Biochemist: The target is a DUF4265 domain-containing protein, or possibly one domain of it: MTAISDDQVKLHFRMEVDEAGWPPASVESLWAVDLGDGTVRLANTPWFVRGVASGDVIRVRVDEEGVRWAGKVVQASDNCTIRLIVLKDGGSAEARQTVLETFHRLGTTGEGIEQFRMVALRVPPSADLARIRKLLHHGETKGWWHWEEGCVTAAWTAADPN

The starting design is a 93-residue minibinder: MSAPEPELVFPPEEKATPFQRALKKPFEEYKRIMQEAAEELGIPEEYFSLVITLPDGRELSLPSSDDPDVPEPSEEDQEKFARLMVEFMEARR

The predicted pose of the binder on its target:
Amino acid sequence: MTAISDDQVKLHFRMEVDEAGWPPASVESLWAVDLGDGTVRLANTPWFVRGVASGDVIRVRVDEEGVRWAGKVVQASDNCTIRLIVLKDGGSAEARQTVLETFHRLGTTGEGIEQFRMVALRVPPSADLARIRKLLHHGETKGWWHWEEGCVTAAWTAADPN
Amino acid sequence: MSAPEPELVFPPEEKATPFQRALKKPFEEYKRIMQEAAEELGIPEEYFSLVITLPDGRELSLPSSDDPDVPEPSEEDQEKFARLMVEFMEARR
């Protein structure tokens, strides 16, 4: 039995800052499992990278300094990437943990980044997509968070709560 | 002639989504801490590469000035800055 971290490598994503100044970052690095064929399977849910989700298989380009750069997604997972900026209680560690637990009961996994009071969710196709979308909109209306879609699937889009 | 200075910018209010606007306060707090660390070293903050590092080694590199009049600090000063950032962030928890 192989330890999970034995095959993990750091993958770097170069991001293009748009005319509005978003994202506030130019490079994001994430952990991935090396598949041994010039691709990796992404192991984290991205903070800012768009169009990519945890579990995606991604082509790697290695530069002259040995840095692994993300290329094309060669096999999309069925997972979505959903991000929230937590506003409730100032986005405290407790508030972020409550957000994670709440969405976990609907079938997600996720993690937080304290510096931005952000929660990033991996939403698998088995999750309750309609309820998740309804809760996201409800919490935004209540002022608990703002949220965005980082990467979504046809199933997610079809689960519009109205 | 007045040219806008390059800066580590947040989208202007009228172009930002509500999600993007929500990031402004945490981002400004982080920049304030960067200024304190740079002041400790006596080097202007815009000279440094701005990297957030998580404990597990993931990194987020912030956009930086490519103004040719802004020299880059030595590798040693960059390392000192990074250590001060960790220290100052931890002191504020």

How does it sit?

Structural biologist: The binder's first helix lays Phe19, Ala22, Leu23 and Phe27 on a largely hydrophobic target surface that includes Trp22, Phe48, Ile85 and Phe116. The loop before that helix covers target residues 20 to 22. The binder's second strand pairs with the target's backbone at Ser26, Val27 and Ser29, and its Arg58 forms a salt bridge with target Glu111.

All structures here are computed rather than measured, as is every verdict on binding. Each mutant is compared with the reference, the best design so far, and its edits carry forward only if it improves on it.

Biochemist: What does Gly57Pro do?

Structural biologist: It is predicted to diminish binding greatly. Gly57 opens the binder's second strand, and its backbone hydrogen-bonds to target Lys10. The mutant has no reliable pose to inspect, but proline lacks an amide hydrogen and cannot reach many of glycine's backbone angles, so it probably distorts this segment.

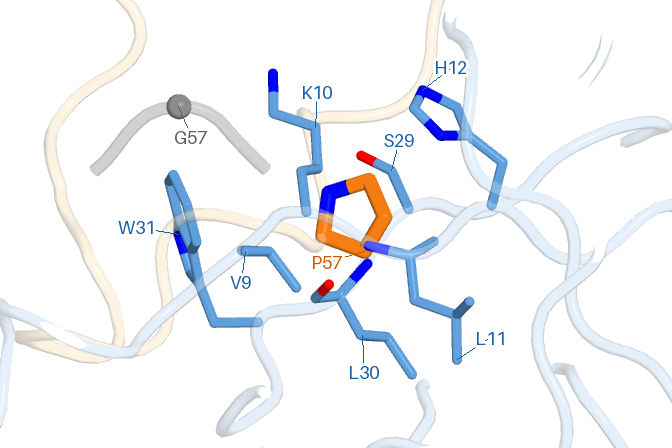
Gly57Pro overlaid on the earlier pose near target Lys10 and Trp31, with the old side chain gray, the new one orange and target residues blue. Only one of the repeated predictions is pictured each time, with dashes for its possible hydrogen bonds; the text follows the consensus of the predictions, so the two can differ.

Biochemist: And Val9Thr + Leu62Phe?

Structural biologist: That mutant is a better predicted binder and becomes the reference. Both original loop residues only graze the target. Thr9 now hydrogen-bonds to the backbone of target Gly21, while Phe62 rests against target Pro24, Ala25 and Phe116. The hydroxyl and the broader ring could each help, and their shares cannot be separated.

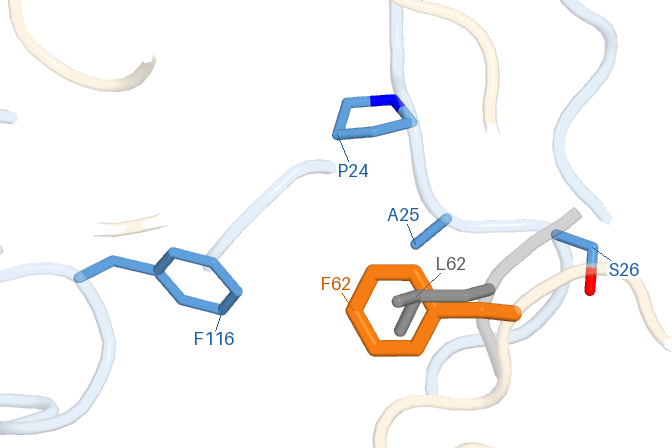
Leu62Phe beside target Pro24, Ala25, Ser26 and Phe116.

Biochemist: What about Ala22Leu, in the first helix?

Structural biologist: It is computed to be very unfavorable. Binder Ala22 sits against target Ile85, and with leucine no trustworthy pose emerges. I infer that there is little room here for more than a methyl group.

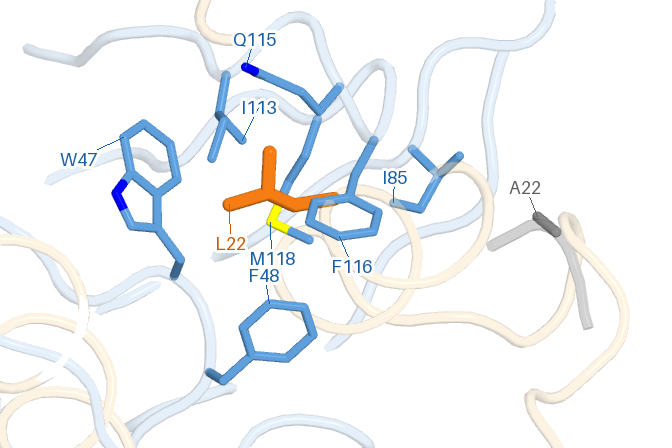
Ala22Leu overlaid on the earlier pose near target Phe48, Ile85 and Phe116.

Biochemist: How does Leu8Met fare?

Structural biologist: It is predicted to boost binding, so Met8 joins the reference. Either side chain in this loop merely brushes target Pro24, and the contacts do not explain the gain.

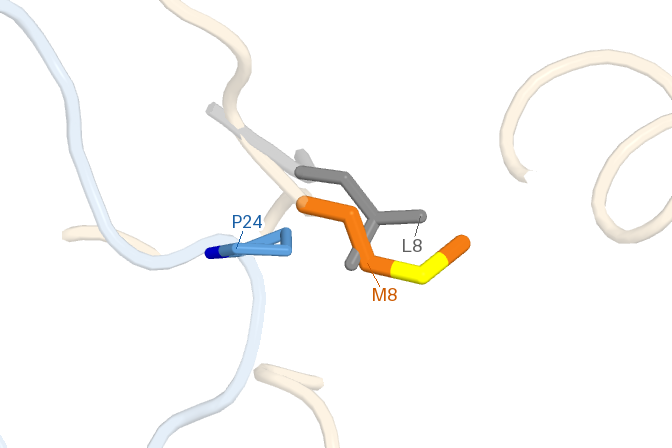
Leu8Met near target Pro24.

Biochemist: And Ala22Ile?

Structural biologist: It is a much poorer predicted binder. Isoleucine keeps alanine's contacts with target Ile85 and His146 and adds Leu87. However, binder Thr9 loses its hydrogen bond, and Pro11 leaves target Gly21 and Trp22. As with leucine, bulk seems the likely problem, perhaps by changing how the helix and its preceding loop settle.

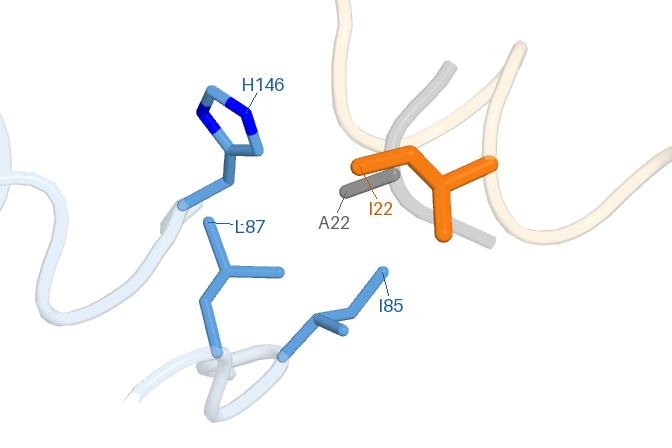
Ala22Ile beside target Ile85, Leu87 and His146.

Biochemist: What comes of Thr9Leu + Leu23Gln + Glu59Leu?

Structural biologist: Together they are predicted to be harmful, and the pose shifts. Leu9 finds new partners, including target Met15 and Phe48, while Pro11 loses its hold. Gln23 gives up leucine's contacts with target Trp22 and Phe116. Leu59 still pairs with the backbone of target Ser29 but forfeits a salt bridge to Lys10. A polar amide in the hydrophobic patch is a plausible cost, though no edit is isolated.

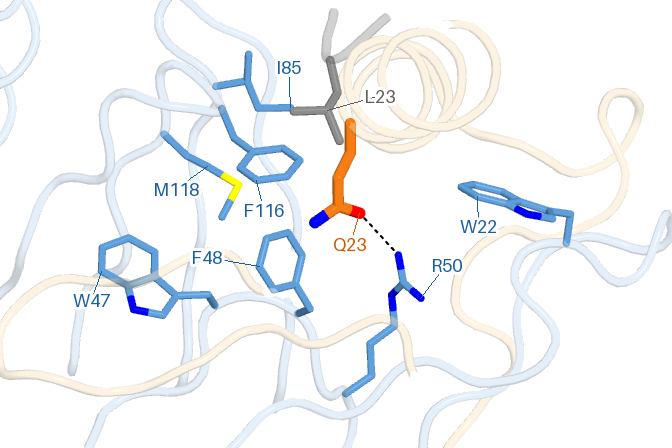
Leu23Gln among target Trp22, Phe48, Ile85 and Phe116.

Biochemist: What about Pro55Gly + Phe62Thr?

Structural biologist: The pair is computed to be unfavorable. Binder position 55 has no lasting target contact either way. Thr62 only skims target Pro24, Ala25 and Ser26, and no longer reaches Phe116. That supports a large hydrophobic group at 62, although glycine may also loosen the loop between the binder's strands.

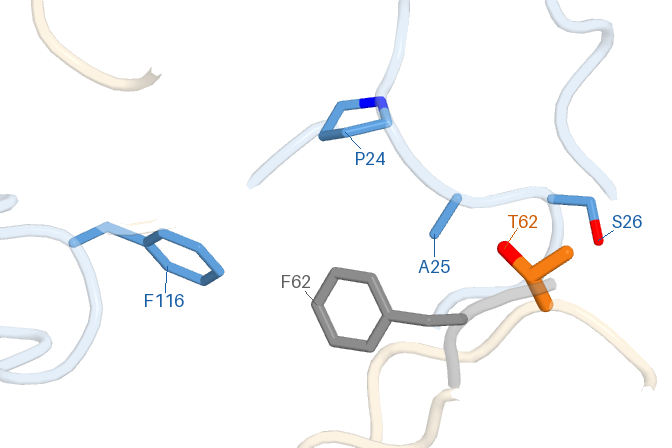
Phe62Thr near target Pro24, Ala25, Ser26 and Phe116.

Biochemist: And Phe27Tyr + Ser49Pro + Leu50Pro?

Structural biologist: These are predicted to be helpful, and all three enter the reference. Tyr27 touches target Pro24 and Phe116, just as phenylalanine does. Binder Leu23 gains contact with Pro24, while Thr9's hydrogen bond disappears, so that bond looks dispensable. The prolines make no consistent target contact. They might stiffen their loop, but the contacts leave the cause open.

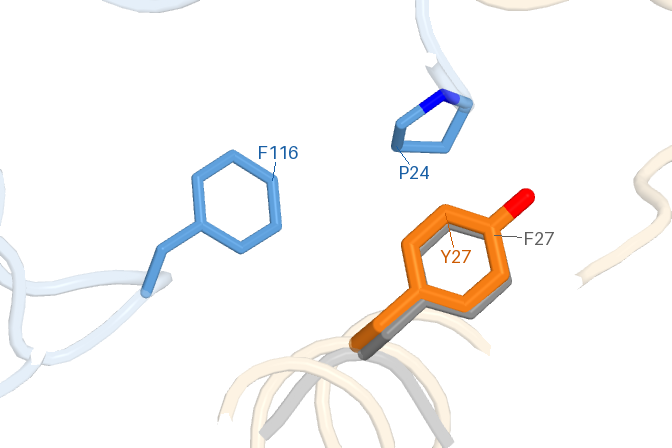
Phe27Tyr beside target Pro24 and Phe116.

Biochemist: What does Leu60Ile do in the second strand?

Structural biologist: It is predicted to be harmless but no better, so Leu60 stays. Isoleucine drops the contact with target Glu28 and keeps those with Trp47 and Phe48. Covering these aromatic residues with a similarly sized aliphatic group appears sufficient.

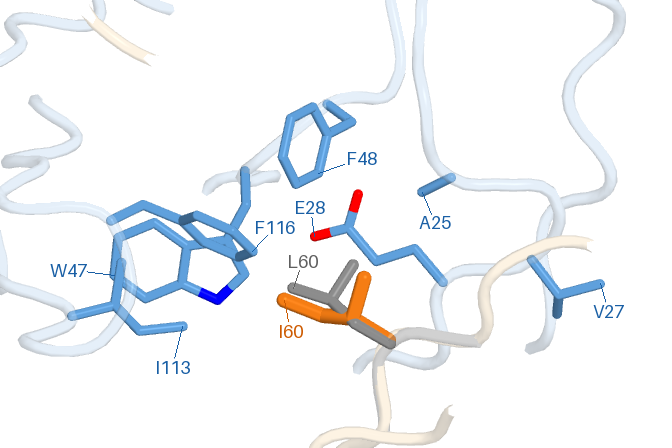
Leu60Ile near target Glu28, Trp47 and Phe48.

Biochemist: How about Phe10His + Arg58His + Ser61Gln?

Structural biologist: That combination is predicted to diminish binding sharply. His10 loses phenylalanine's contact with target Trp22, and neighboring Pro11 lifts away. His58 hydrogen-bonds to target Glu28 but lacks arginine's salt bridge to Glu111, which now has binder Asp56, a like charge, close by. Gln61 preserves the strand pairing. I suspect the two histidines, without being able to divide the blame.

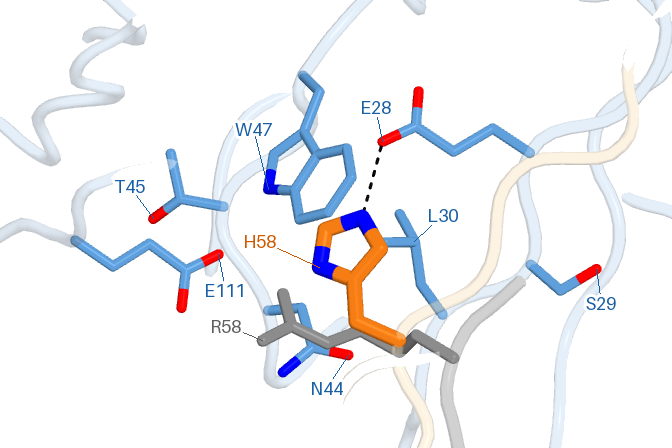
Arg58His near target Glu28, Leu30, Trp47 and Glu111.

Biochemist: And Ser61Leu alone?

Structural biologist: Predicted binding is about the same, and the reference keeps serine. Leucine adds contact with target Val27, while the hydrogen bonds to Ser26 and Val27 persist. They run through the binder's backbone, which probably explains why this swap matters so little.

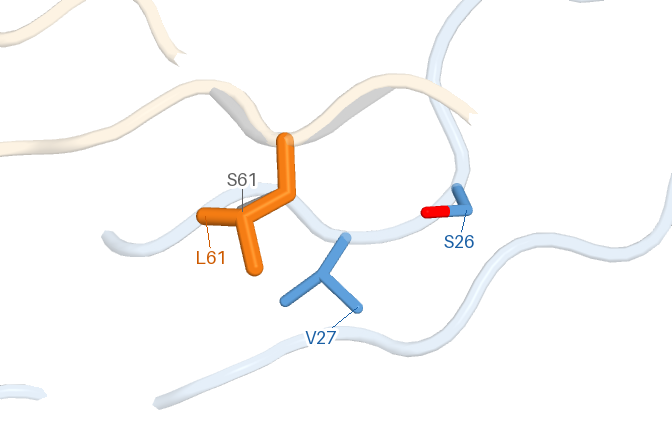
Ser61Leu beside target Ser26 and Val27.

Biochemist: What happens with Arg58Asn + Leu60Trp + Arg93Lys?

Structural biologist: The mutant is a far poorer predicted binder. Asn58 reduces the salt bridge with target Glu111 to a hydrogen bond and loses arginine's contacts along Ser29 to Trp31. Trp60 keeps target Phe48 and reaches Phe116 but leaves Trp47. Lys93, at the binder's end, fails to maintain the salt bridge to target Glu114. Weaker charge pairing and extra bulk could both contribute.

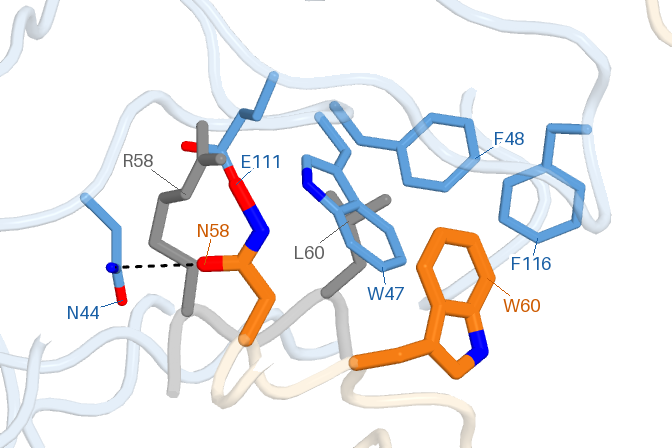
Arg58Asn and Leu60Trp, with the old binder overlaid on the new pose, near target Trp47, Phe48, Glu111 and Phe116.

Biochemist: And Pro12Glu + Phe19Trp + Ser61Ala?

Structural biologist: They are computed to be strongly unfavorable. Trp19 retains phenylalanine's partners, adds target Phe48 and Met118, and hydrogen-bonds to the Arg83 backbone. Glu12 loses proline's faint touch on target Ala20, and Ala61 keeps the strand pairing while dropping a further bond to target Ser26. These contacts hardly explain so large a fall. Tryptophan may crowd its pocket, or the loop may need proline's rigidity.

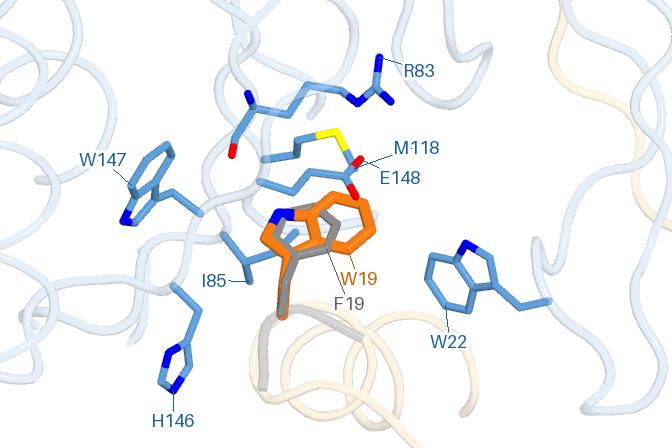
Phe19Trp among target Trp22, Arg83, Ile85, Met118 and His146.

Biochemist: What about Phe19Lys + Ala22Arg + Ile52Val?

Structural biologist: The set is predicted to be very harmful, and no dependable pose results. In the reference, Phe19 nestles among target Trp22, Ile85 and Trp147, Ala22 meets Ile85 and His146, and Ile52, in the first strand, touches Gln115 and Phe116. Long charged side chains at 19 and 22 would probably be costly to bury, though the valine's part is unknown.

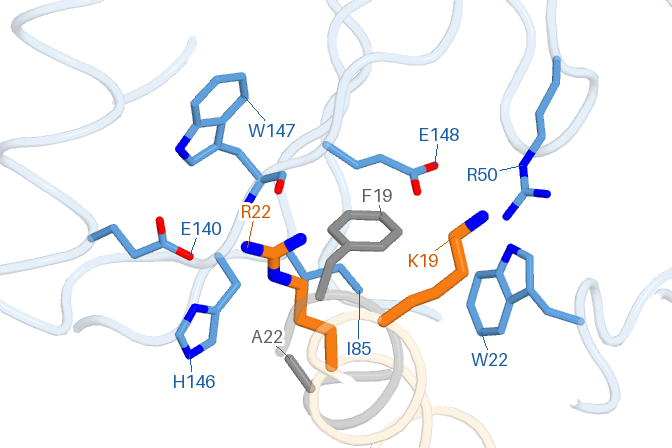
Phe19Lys and Ala22Arg overlaid on the earlier pose near target Trp22, Ile85, His146 and Trp147.

Biochemist: How does Asp56Ala turn out?

Structural biologist: It is predicted to diminish binding severely. The backbone hydrogen bond to target Trp31 survives, but binder Arg58 rearranges, leaving target Ser29 and engaging Glu28, Thr45 and Trp47. No lost contact at 56 accounts for the outcome. Aspartate often stabilizes turns, so it may shape this loop or position Arg58.

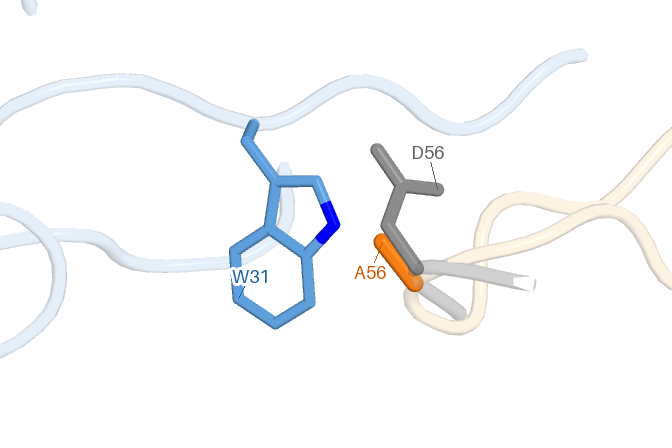
Asp56Ala beside target Trp31.

Biochemist: And Gln20Tyr + Ser61Phe?

Structural biologist: This is a poorer predicted binder. Tyr20, in the first helix, stays on target Trp22 and adds a hydrogen bond to Arg50, while Phe61 keeps the strand pairing and touches target Val27. Yet binder Phe10 and Pro11 both lose Trp22. The tyrosine ring may be displacing them.

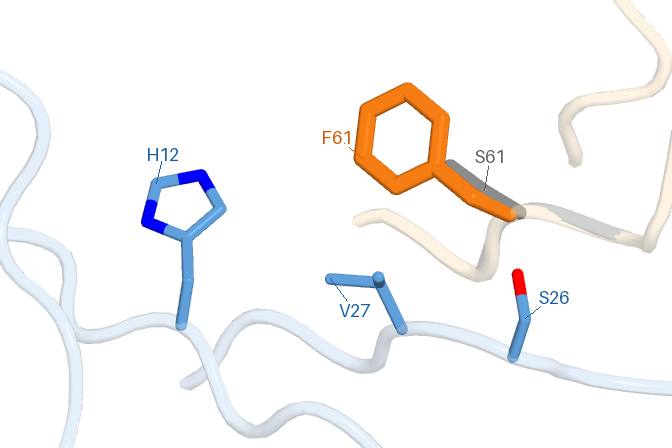
Ser61Phe near target His12, Ser26 and Val27.

Biochemist: What does Gln20Phe do by itself?

Structural biologist: It is computed to be unfavorable. Phenylalanine extends glutamine's contact with target Trp22 to Gly21 and Pro24, but binder Phe10 and Pro11 again come off Trp22. Since both aromatic replacements show this pattern, a ring at 20 probably competes with the binder's own loop.

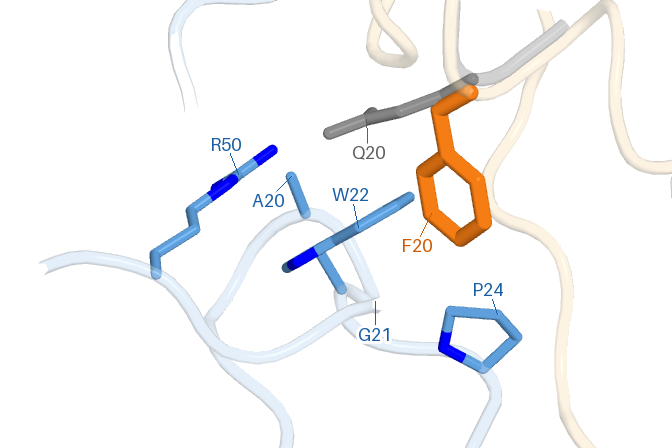
Gln20Phe near target Gly21, Trp22 and Pro24.

Biochemist: And Phe19Trp + Leu23Ile + Leu60Phe?

Structural biologist: They are predicted to be highly harmful. Trp19 adds target Met118, Ile23 loses target Pro24, and Phe60 keeps leucine's partners. Elsewhere, binder Phe62 also leaves Pro24, and Arg92 approaches the like-charged target Arg117. Both mutants containing Trp19 fare badly, which is consistent with crowding, but neither isolates it.

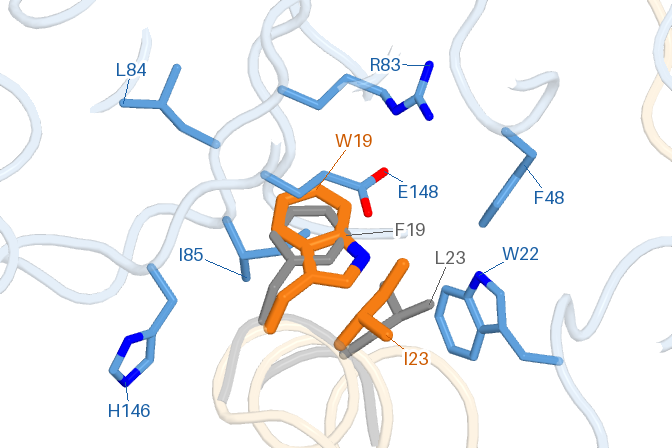
Phe19Trp and Leu23Ile among target Trp22, Phe48, Ile85 and His146.

Biochemist: Which design is best overall?

Structural biologist: The one carrying Leu8Met + Val9Thr + Phe27Tyr + Ser49Pro + Leu50Pro + Leu62Phe. It is a far better predicted binder than the start, and its interface is modelled with confidence.

Its sequence is: MSAPEPEMTFPPEEKATPFQRALKKPYEEYKRIMQEAAEELGIPEEYFPPVITLPDGRELSFPSSDDPDVPEPSEEDQEKFARLMVEFMEARR

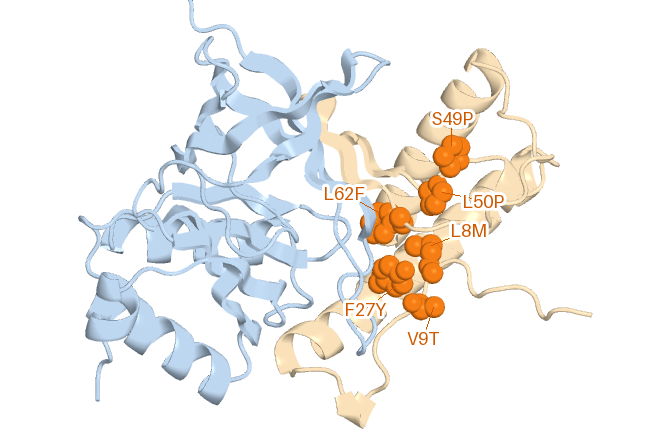
The final complex, with the target pale blue, the binder pale orange and side chains that differ from the start as orange spheres.

Biochemist: So what does this target want from a binder?

Structural biologist: The predictions favor a closely fitted hydrophobic helix beside a paired strand. On the binder's helix, that means phenylalanine at 19, small alanine at 22, leucine at 23 and an aromatic ring at 27, together covering target Trp22, Pro24, Phe48, Ile85 and Phe116. Gln20 appears to leave room for Phe10 and Pro11 on target Trp22.

Around the strand, they favor Asp56 and Gly57 at the turn, Arg58 facing target Glu111, leucine or isoleucine at 60 against target Trp47 and Phe48, and phenylalanine at 62. Position 61 works through its backbone and accepts serine or leucine. Met8 helps for unclear reasons, and the prolines at 49 and 50 are supported only in combination with Tyr27.

The clearest things to avoid are bulk at 22, an aromatic ring at 20, alanine at 56 and proline at 57. Combined edits also warn, less firmly, against tryptophan or charge at 19, a polar residue at 23, large rings at 60 and replacing Arg58. Extra contacts at one position often accompany losses elsewhere, so the predictions favor edits that keep the whole interface seated.